Side chains at the interface of a nanobody and a host attachment protein

The target is a host attachment protein from Alphaproteobacteria, possibly just one domain of it: MTTGPDREMWIVAADGGKALIYRNNGFDDLPDLRLVDAEDENVPPNREIFTDKPGRRADDGHGYSAMEQDDAHQREEERFLKDLAERLSDAAYKKKIERLIIFAPDRALGILRDNLDHAEPITEHMVNVDVVNEPADKLTARVKTVLAKG

The starting binder is a nanobody, numbered sequentially rather than by an antibody scheme: QVQLQESGGGLVQAGGSLRLSCTVSGRSISRHGFGWFRQAAGKGREFVAAMRWSDGSTYHTDSVKGRFTISKDSAKNTMYLQMNSLKPEDTAVYYCAHILLLLLDGDEQYVSNWGQGTQVTVSS

Structure prediction before any mutation:
């Protein structure tokens, strides 16, 4: 097992609100993914927001139309993905990663592609699929398939 | 990129307390991890504590759990390490760190950037 530190490969599964980063501890023809970071925009910080304390409840009232809520949601998704791309760019610039594979649905891939900067030259594959909720075994199989196609 | 500056080190007697500060700057720090490592004389650098900036999730090494608390002030872009019940074994240079991967038990190879370090000395 000699592929880790010399050819550090990360696999990113992302959508507009969730990102998982895996390190491949295996070979290209036998990948071994280890989850090494995760962020979910929709998980409340420190989990105490929804404890038994009295307070304002989220209501279903709309100060905005459905289109205005979609626009705000899309801008939050853009910020999330731009922040992810900046972290990937920093890792690549500092030579902490050397190979990168990204799985994300089309809109997220577009935002990431436009913002990868230093990570763009080391991104070997960008795969248009929404897999952030897939088990690691299934993602590993996808990585194996992608790497076999070169 | 992300810039880090520590302060708050010094000399303290065993059983005492100190609070270290790390001012962070740079674009788009909200999704980044930050933490503290320490290095005693003649030893390697070891992980102390870390947090994810966006949601405030925290992680501590076992030897400081219950005694050290990591926190932040988002308005000041400052991370803190509150160190209570200090022991002579806590004597070290403490480094603020920008951490790329938080789930690897503070492996320093995934630290992107380090502060300059601040000395903490705990006398018996």
């Amino acid at each position: 097992m000699t592929t880790g530190p010399d050819r550090e490969m990360w696999i990113v599964a992302a959508d507009g609100g969730k990102a998982l980063i895996y390190r491949n501890n295996g070979f290209d023809d036998l990948p071994d993914l280890r989850l090494v970071d995760a962020e979910d925009e929709n998980v409340p910080p420190n989990r105490e927001i929804f404890t038994d304390k009295p307070g304002r409840r989220a209501d279903d009232g709309h100060g905005y139309s459905a289109m205005e809520q979609d626009d705000a949601h899309q801008r939050e998704e853009e910020r999330f993905l731009k922040d992810l791309a900046e972290r990937l760019s920093d890792a690549a610039y500092k030579k902490k990663i050397e190979r990168l594979i990204i799985f994300a649905p089309d809109r997220a891939l577009g935002i990431l592609r436009d913002n990868l900067d230093h990570a763009e030259p080391i991104t070997e594959h960008m795969v248009n699929v929404d897999v952030v909720n897939e088990p690691a075994d299934k993602l590993t199989a996808r990585v194996k398939t992608v790497l076999a196609k070169g | 990129q992300v810039q880090l500056q520590e302060s708050g080190g010094g000399l303290v007697q065993a059983g005492g307390s100190l609070r270290l500060s790390c001012t962070v700057s740079g674009r788009s720090i909200s999704r980044h991890g930050f933490g503290w490592f320490r290095q005693a004389a003649g030893k390697g650098r070891e992980f102390v504590a870390a947090m994810r900036w966006s949601d405030g999730s925290t992680y501590h090494t076992d030897s400081v759990k219950g005694r050290f608390t990591i926190s932040k002030d988002s308005a000041k872009n400052t991370m803190y390490l509150q160190m209570n019940s200090l022991k002579p074994e806590d004597t070290a240079v403490y480094y603020c760190a920008h951490i790329l991967l938080l789930l690897l038990d503070g492996d320093e190879q995934y630290v992107s950037n380090w502060g300059q370090g601040t000395q903490v000395t705990v006398s018996s």

The site spans a target helix, carrying Asp83, Glu86, Arg87, Asp90 and Lys94, and neighboring strands, where hydrophobic Trp10 and Val36 lie alongside acidic Asp37 and Glu39. The binder's CDR1 loop mainly meets the helix, CDR2 meets a strand, and CDR3 reaches both. Every structure and outcome here is computed, not measured. Each variant is built on, and compared with, the best design so far: the incumbent.

The first variant puts glycine in place of Ser54 and aspartate in place of Ser57 in CDR2, with asparagine in place of Val111 in CDR3. Ser54 hydrogen-bonds to target Glu39, Val111 bonds through its backbone to target Lys96, and Ser57 has no stable contact. Predicted binding moves sharply downward. No reliable bound structure emerges, so the cause stays open.

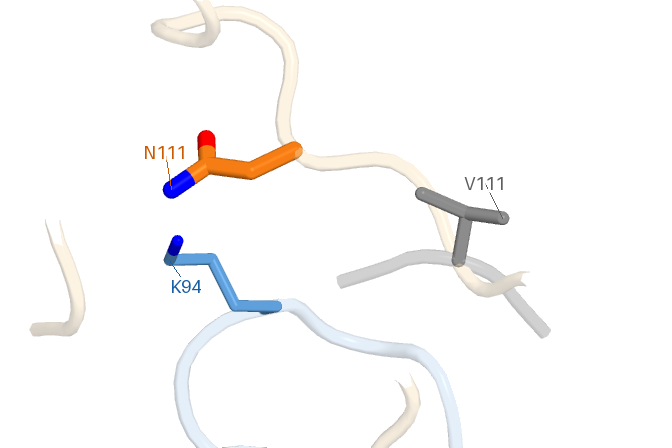
Asparagine (orange) in place of Val111 (gray), overlaid on the earlier design's pose beside target Lys94 (blue). Dashes in these pictures mark polar contacts in a single prediction; only those that persist from model to model count as bonds in the text.

Next come alanine in place of Gly33 in CDR1 and lysine in place of Trp53 in CDR2, where neither original residue consistently touches the target. The pair is predicted to leave the binder holding on much more tightly, and this variant becomes the incumbent. Lys53 rests against target Glu39, while Ala33 makes no lasting contact. In CDR1, Ser28 and Ser30 release target Asp83, while Arg27 forms a salt bridge with target Asp90 and His32 hydrogen-bonds to target Glu86. That rearrangement may explain the gain, but neither substitution can be credited alone.

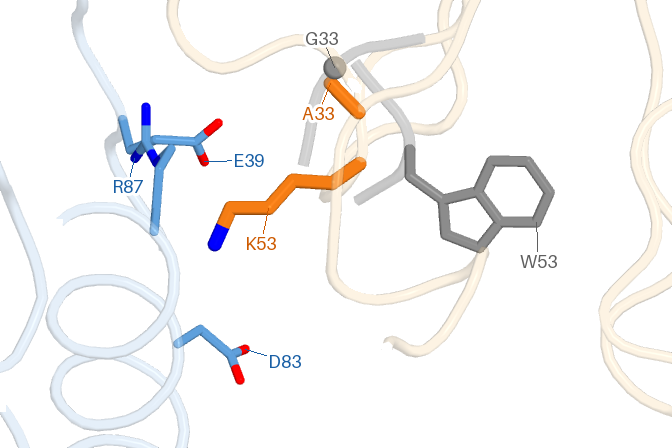
Lysine in place of Trp53 and alanine in place of Gly33, with target Glu39, Asp83 and Arg87.

In CDR3, histidine goes in place of Leu102, whose backbone hydrogen-bonds to target Asp37. The calculation suggests better binding, and the substitution is kept. His102 retains the backbone bond, lies against Asp37 and adds a side-chain hydrogen bond to it, while binder Lys53 gains a salt bridge to target Asp83. A polar ring plausibly suits this acidic strand better than leucine does.

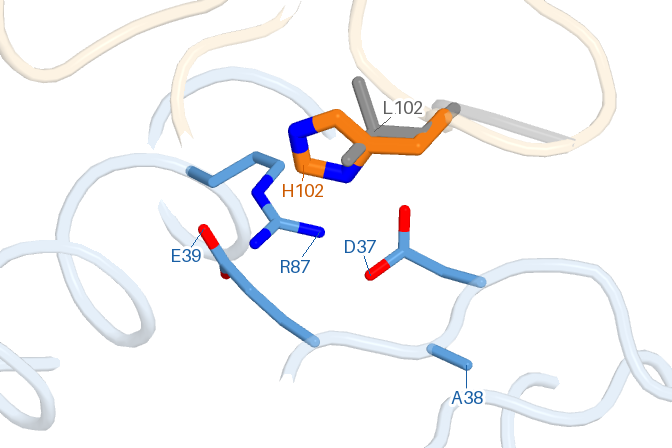
Histidine in place of Leu102, with target Asp37, Glu39 and Arg87.

Three CDR3 substitutions follow: tyrosine in place of His98, leucine in place of Asp105 and aspartate in place of Ser112. His98 touches target Asp90, Ser112 touches target Lys94, and Asp105 has no regular partner. The combination is predicted to improve binding, and all three carry forward. Tyr98 hydrogen-bonds to Asp90, and Asp112 makes a salt bridge and a backbone hydrogen bond with Lys94. These links to the helix could account for the gain, though Leu105, without a stable contact, might contribute indirectly.

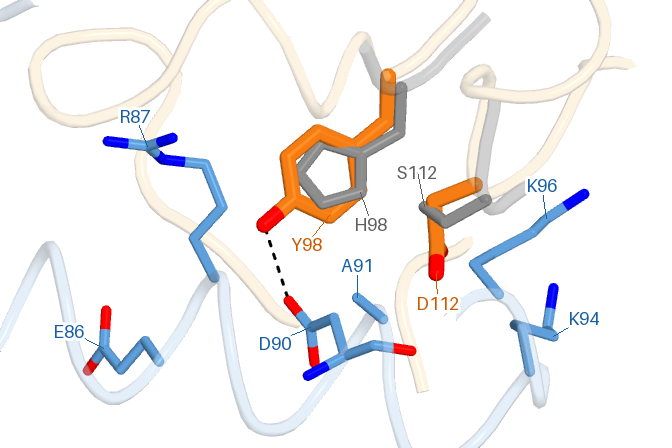
Aspartate in place of Ser112 and tyrosine in place of His98, with target Asp90, Lys94 and Lys96.

Another variant has isoleucine in place of Lys53, which pairs with target Glu41 and Asp83, and lysine in place of His102, which sits against target Asp37. The predicted binding outlook is strongly negative. Ile53 loses both salt bridges, and binder Arg31 trades Asp83 for Glu41. Lys102 pairs with target Asp37 and Glu39 but comes close to the target's positive Arg87. The lost links to Asp83, charge repulsion, or both could be responsible.

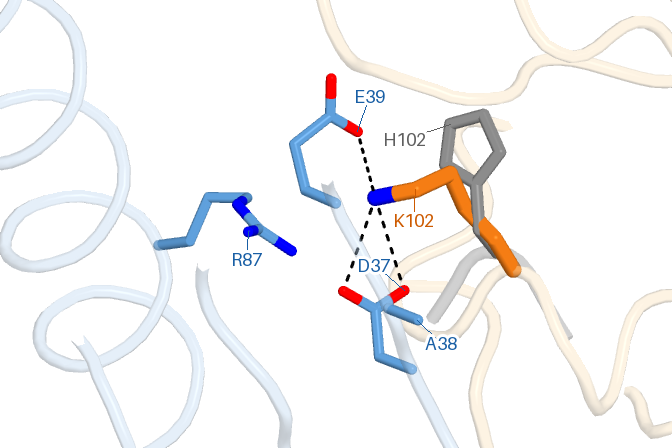
Lysine in place of His102, with target Asp37, Glu39 and Arg87.

Isoleucine in place of Arg52, a CDR2 residue that only grazes target Ala38, comes with arginine in place of Tyr98, which hydrogen-bonds to target Asp90. Modelled binding hardly moves either way, so the incumbent stays. Ile52 has no stable contact. Arg98 forms a salt bridge with Asp90, but binder Asp112 now sits near that same acid, so gains and losses may cancel.

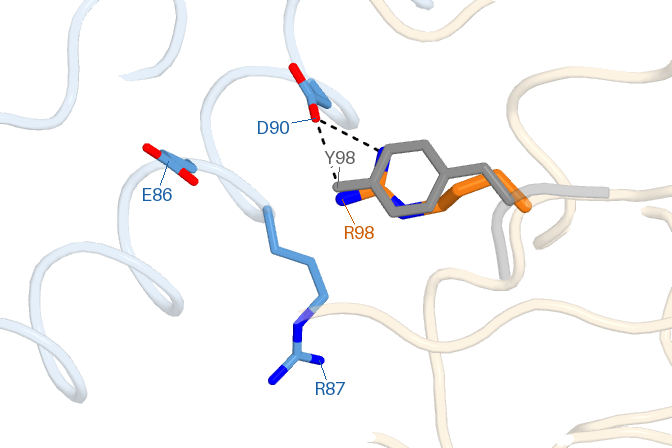
Arginine in place of Tyr98, with target Glu86, Arg87 and Asp90.

Now histidine goes in place of Arg27, and glutamine in place of Tyr110 in CDR3. Arg27 touches target Glu86 and pairs with Asp90; Tyr110 lies against target Trp10 and hydrogen-bonds to Glu8 and Arg23. The result is expected to bind far less tightly. The model cannot place this binder with confidence, so although both substitutions remove well-connected side chains, their shares of the loss are unknown.

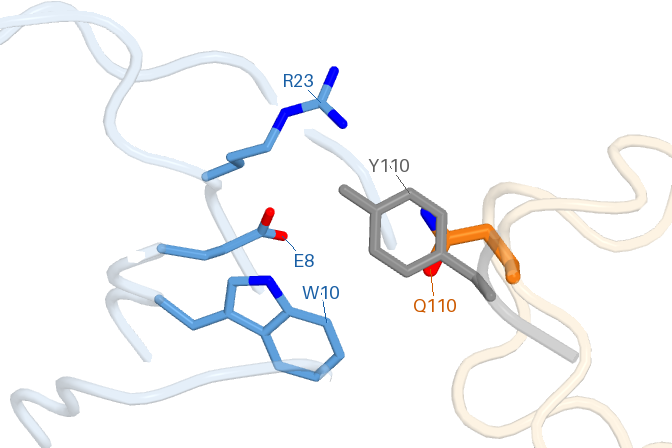
Glutamine in place of Tyr110, overlaid on the earlier design's pose with target Glu8, Trp10 and Arg23.

Asparagine in place of Leu100 changes a CDR3 residue that nestles against target Ala91 and Lys96 and bonds through its backbone to target Arg87. The calculation points to much poorer binding. Asn100 adds a hydrogen bond to the backbone of Arg87 but leaves Ala91 and Lys96, and binder Lys53 and Tyr110 each lose a polar link. The extra bond apparently cannot replace leucine's nonpolar packing.

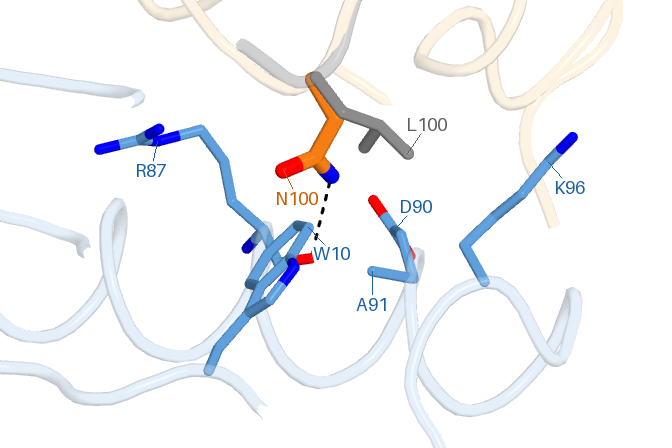
Asparagine in place of Leu100, with target Arg87, Ala91 and Lys96.

The next variant combines glutamine in place of Arg31 in CDR1 with lysine in place of Leu104 and aspartate in place of Asn113 in CDR3. Arg31 touches target Arg79 and pairs with Asp83, Leu104 leans on target Val36, and Asn113 brushes target Lys94. Together they are expected to impair binding severely. Asp113 gains a salt bridge to Lys94 and Lys104 still touches Val36, but neutral Gln31 loses the bridge to Asp83. The binder also shifts, breaking the backbone bond between its Leu103 and Val36. These losses may outweigh the new bridge, though no single substitution can be blamed.

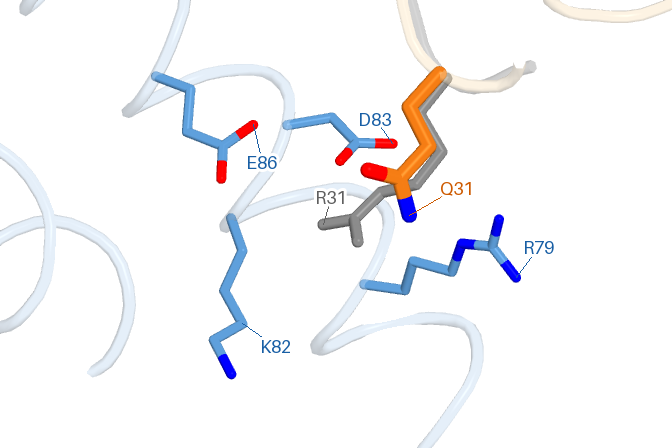
Glutamine in place of Arg31, with target Arg79, Asp83 and Glu86.

Lysine in place of Tyr110 alters, on its own, the residue that meets target Glu8, Trp10 and Arg23. The computed outlook for binding is far worse. Lys110 forms a salt bridge with Glu8, but gives up Trp10 and brings a positive charge near Arg23. Tyrosine likely fits because its neutral hydroxyl can bond to both charged neighbors while its ring meets the tryptophan.

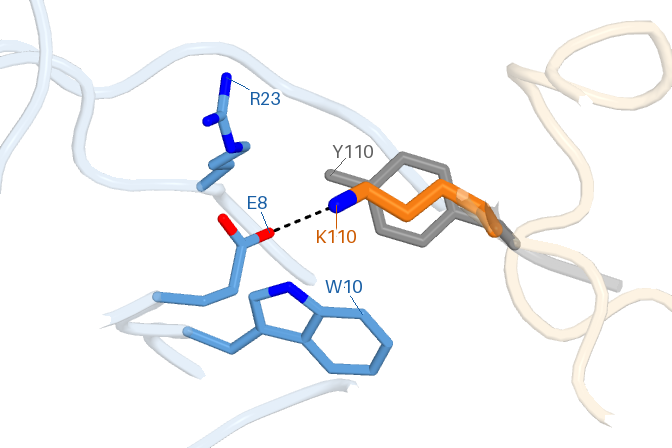
Lysine in place of Tyr110, with target Glu8, Trp10 and Arg23.

Valine goes in place of Leu103, which lies along target Leu35, Val36 and Asp37 and shares a backbone-to-backbone hydrogen bond with Val36. In the model, binding moves downward. Val103 sits against target Asp37 and Ala38, its backbone now bonding to Asp37. Binder His102 gains contacts while Tyr110 loses some. The shorter, beta-branched side chain seems to change how the loop lines up with the strand.

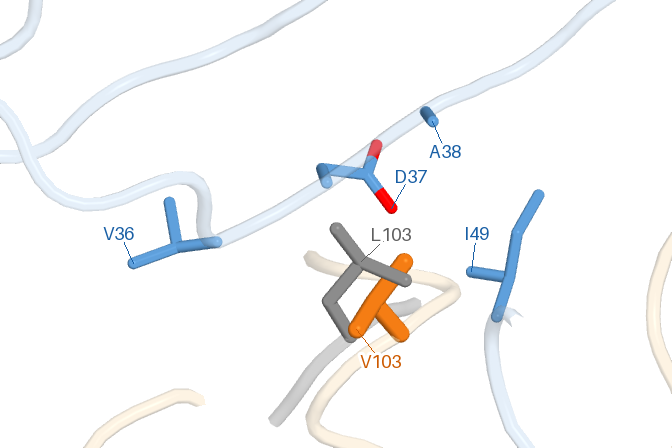
Valine in place of Leu103, with the old binder overlaid on the new pose beside target Val36, Asp37 and Ala38.

Serine in place of Leu100 revisits the contact with target Ala91 and Lys96. It is expected to leave the binder much more weakly attached. Ser100 touches only target Arg87, and binder Leu103 and Tyr110 lose their hydrogen bonds to target Val36 and Glu8, respectively. As with asparagine, a smaller polar residue appears to unsettle more than its own position.

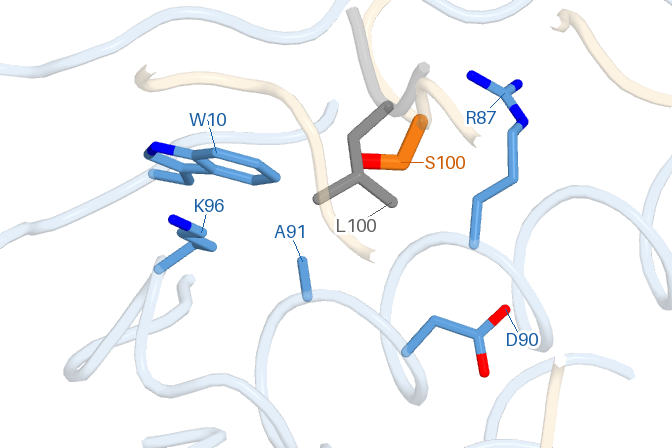
Serine in place of Leu100, with target Arg87, Ala91 and Lys96.

Tryptophan in place of Lys53 and serine in place of Asp112 restore two starting residues. Lys53 has salt bridges to target Glu41 and Asp83, and Asp112 to target Lys94. The calculation suggests roughly unchanged binding, and the incumbent stays. Trp53 settles against target Glu39 and Phe80, while Ser112 only skims target Asp90 and Lys94. Aromatic packing may compensate for the bridges, or they may simply contribute little.

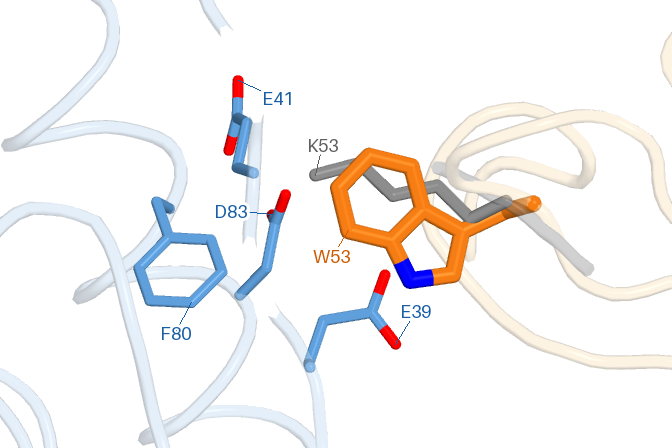
Tryptophan in place of Lys53, with target Glu39, Glu41, Phe80 and Asp83.

Another variant puts lysine in place of Arg27, tryptophan in place of Leu104 and proline in place of Asp112. On the target, Arg27 meets Glu86 and Asp90, Leu104 meets Val36, and Asp112 meets Lys94. The set is predicted to impair binding greatly. Lys27 pairs with both acids and Trp104 still touches Val36, but binder Leu103 loses its backbone bond there. Pro112 touches Lys94 without the former salt bridge or backbone bond. Tryptophan's bulk or proline's rigidity could be distorting CDR3.

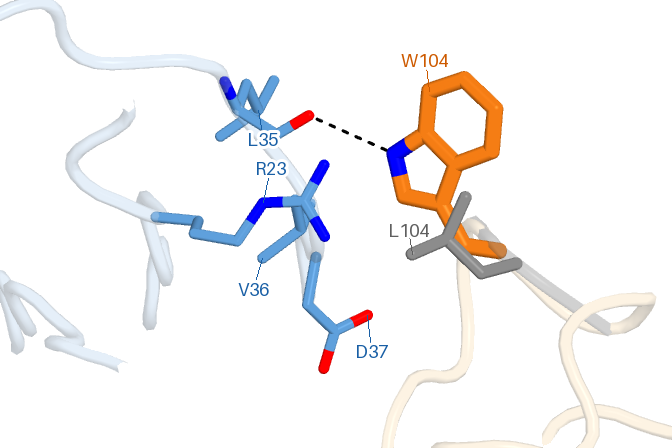
Tryptophan in place of Leu104, with target Arg23, Leu35, Val36 and Asp37.

Glutamine goes in place of Leu101, a CDR3 residue tucked against target Trp10, Val36 and Asp37. The predicted outlook for binding is very unfavorable. Gln101 keeps only Asp37, and binder Gln109 loses its backbone bond to target Lys96. A polar amide is presumably a poor match for the hydrophobic patch at Trp10 and Val36.

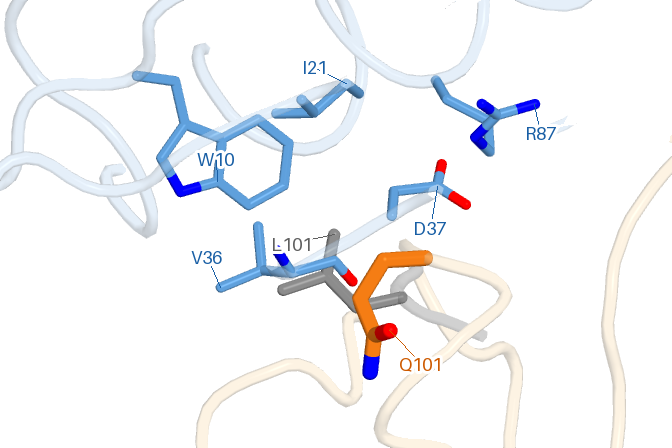
Glutamine in place of Leu101, with target Trp10, Val36 and Asp37.

Glycine in place of Tyr98 comes with isoleucine in place of Leu100 and phenylalanine in place of Leu101. The tyrosine bonds to target Asp90, and the leucines cover target Ala91, Lys96, Trp10 and Val36. Predicted binding falls steeply. With no dependable bound structure, contacts cannot explain why. Altered hydrophobic shapes, the missing tyrosine and a more flexible loop are all possibilities.

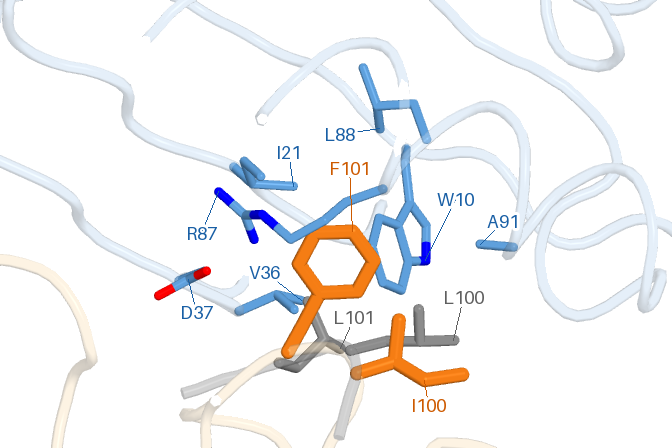
Phenylalanine in place of Leu101 and isoleucine in place of Leu100, with target Trp10, Val36, Arg87 and Ala91.

The best design overall is the fourth variant, predicted to bind far better than the start and modelled with a confident interface. It carries Ala33, Lys53, Tyr98, His102, Leu105 and Asp112: QVQLQESGGGLVQAGGSLRLSCTVSGRSISRHAFGWFRQAAGKGREFVAAMRKSDGSTYHTDSVKGRFTISKDSAKNTMYLQMNSLKPEDTAVYYCAYILLHLLLGDEQYVDNWGQGTQVTVSS

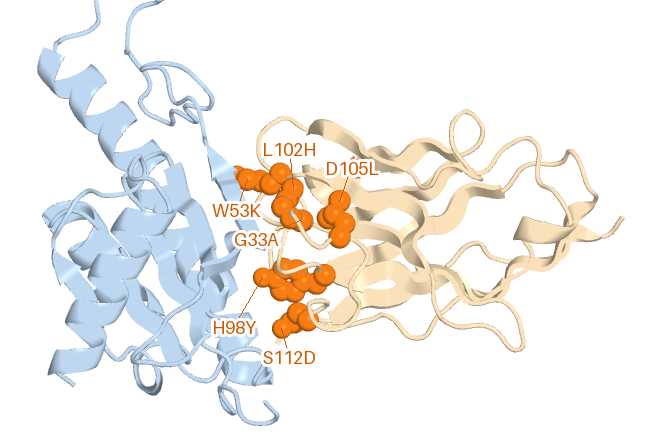
The final complex, with the target pale blue, the binder pale orange and side chains that differ from the start as orange spheres.

Against this target, the predictions favor a hydrophobic CDR3 center with polar partners around it. Single substitutions give the clearest evidence. They support leucine at binder position 100 against target Ala91 and Lys96, leucine at 101 against target Trp10 and Val36, and leucine at 103 with its backbone bonded to Val36. They also support histidine at 102 beside target Asp37, and tyrosine at 110 among target Glu8, Trp10 and Arg23.

Along the helix, the favored design sets binder Arg27 and Arg31 against target Asp90 and Asp83, though these arginines are only tested in combinations. Other binder positions look more tolerant, at least in paired substitutions: tyrosine or arginine at 98, lysine or tryptophan at 53, and aspartate or serine at 112. The predictions argue against polar replacements for Leu100 or Leu101, changes that pull CDR3 out of line with the strand, and salt bridges that cost nonpolar packing or put a positive charge beside a target arginine.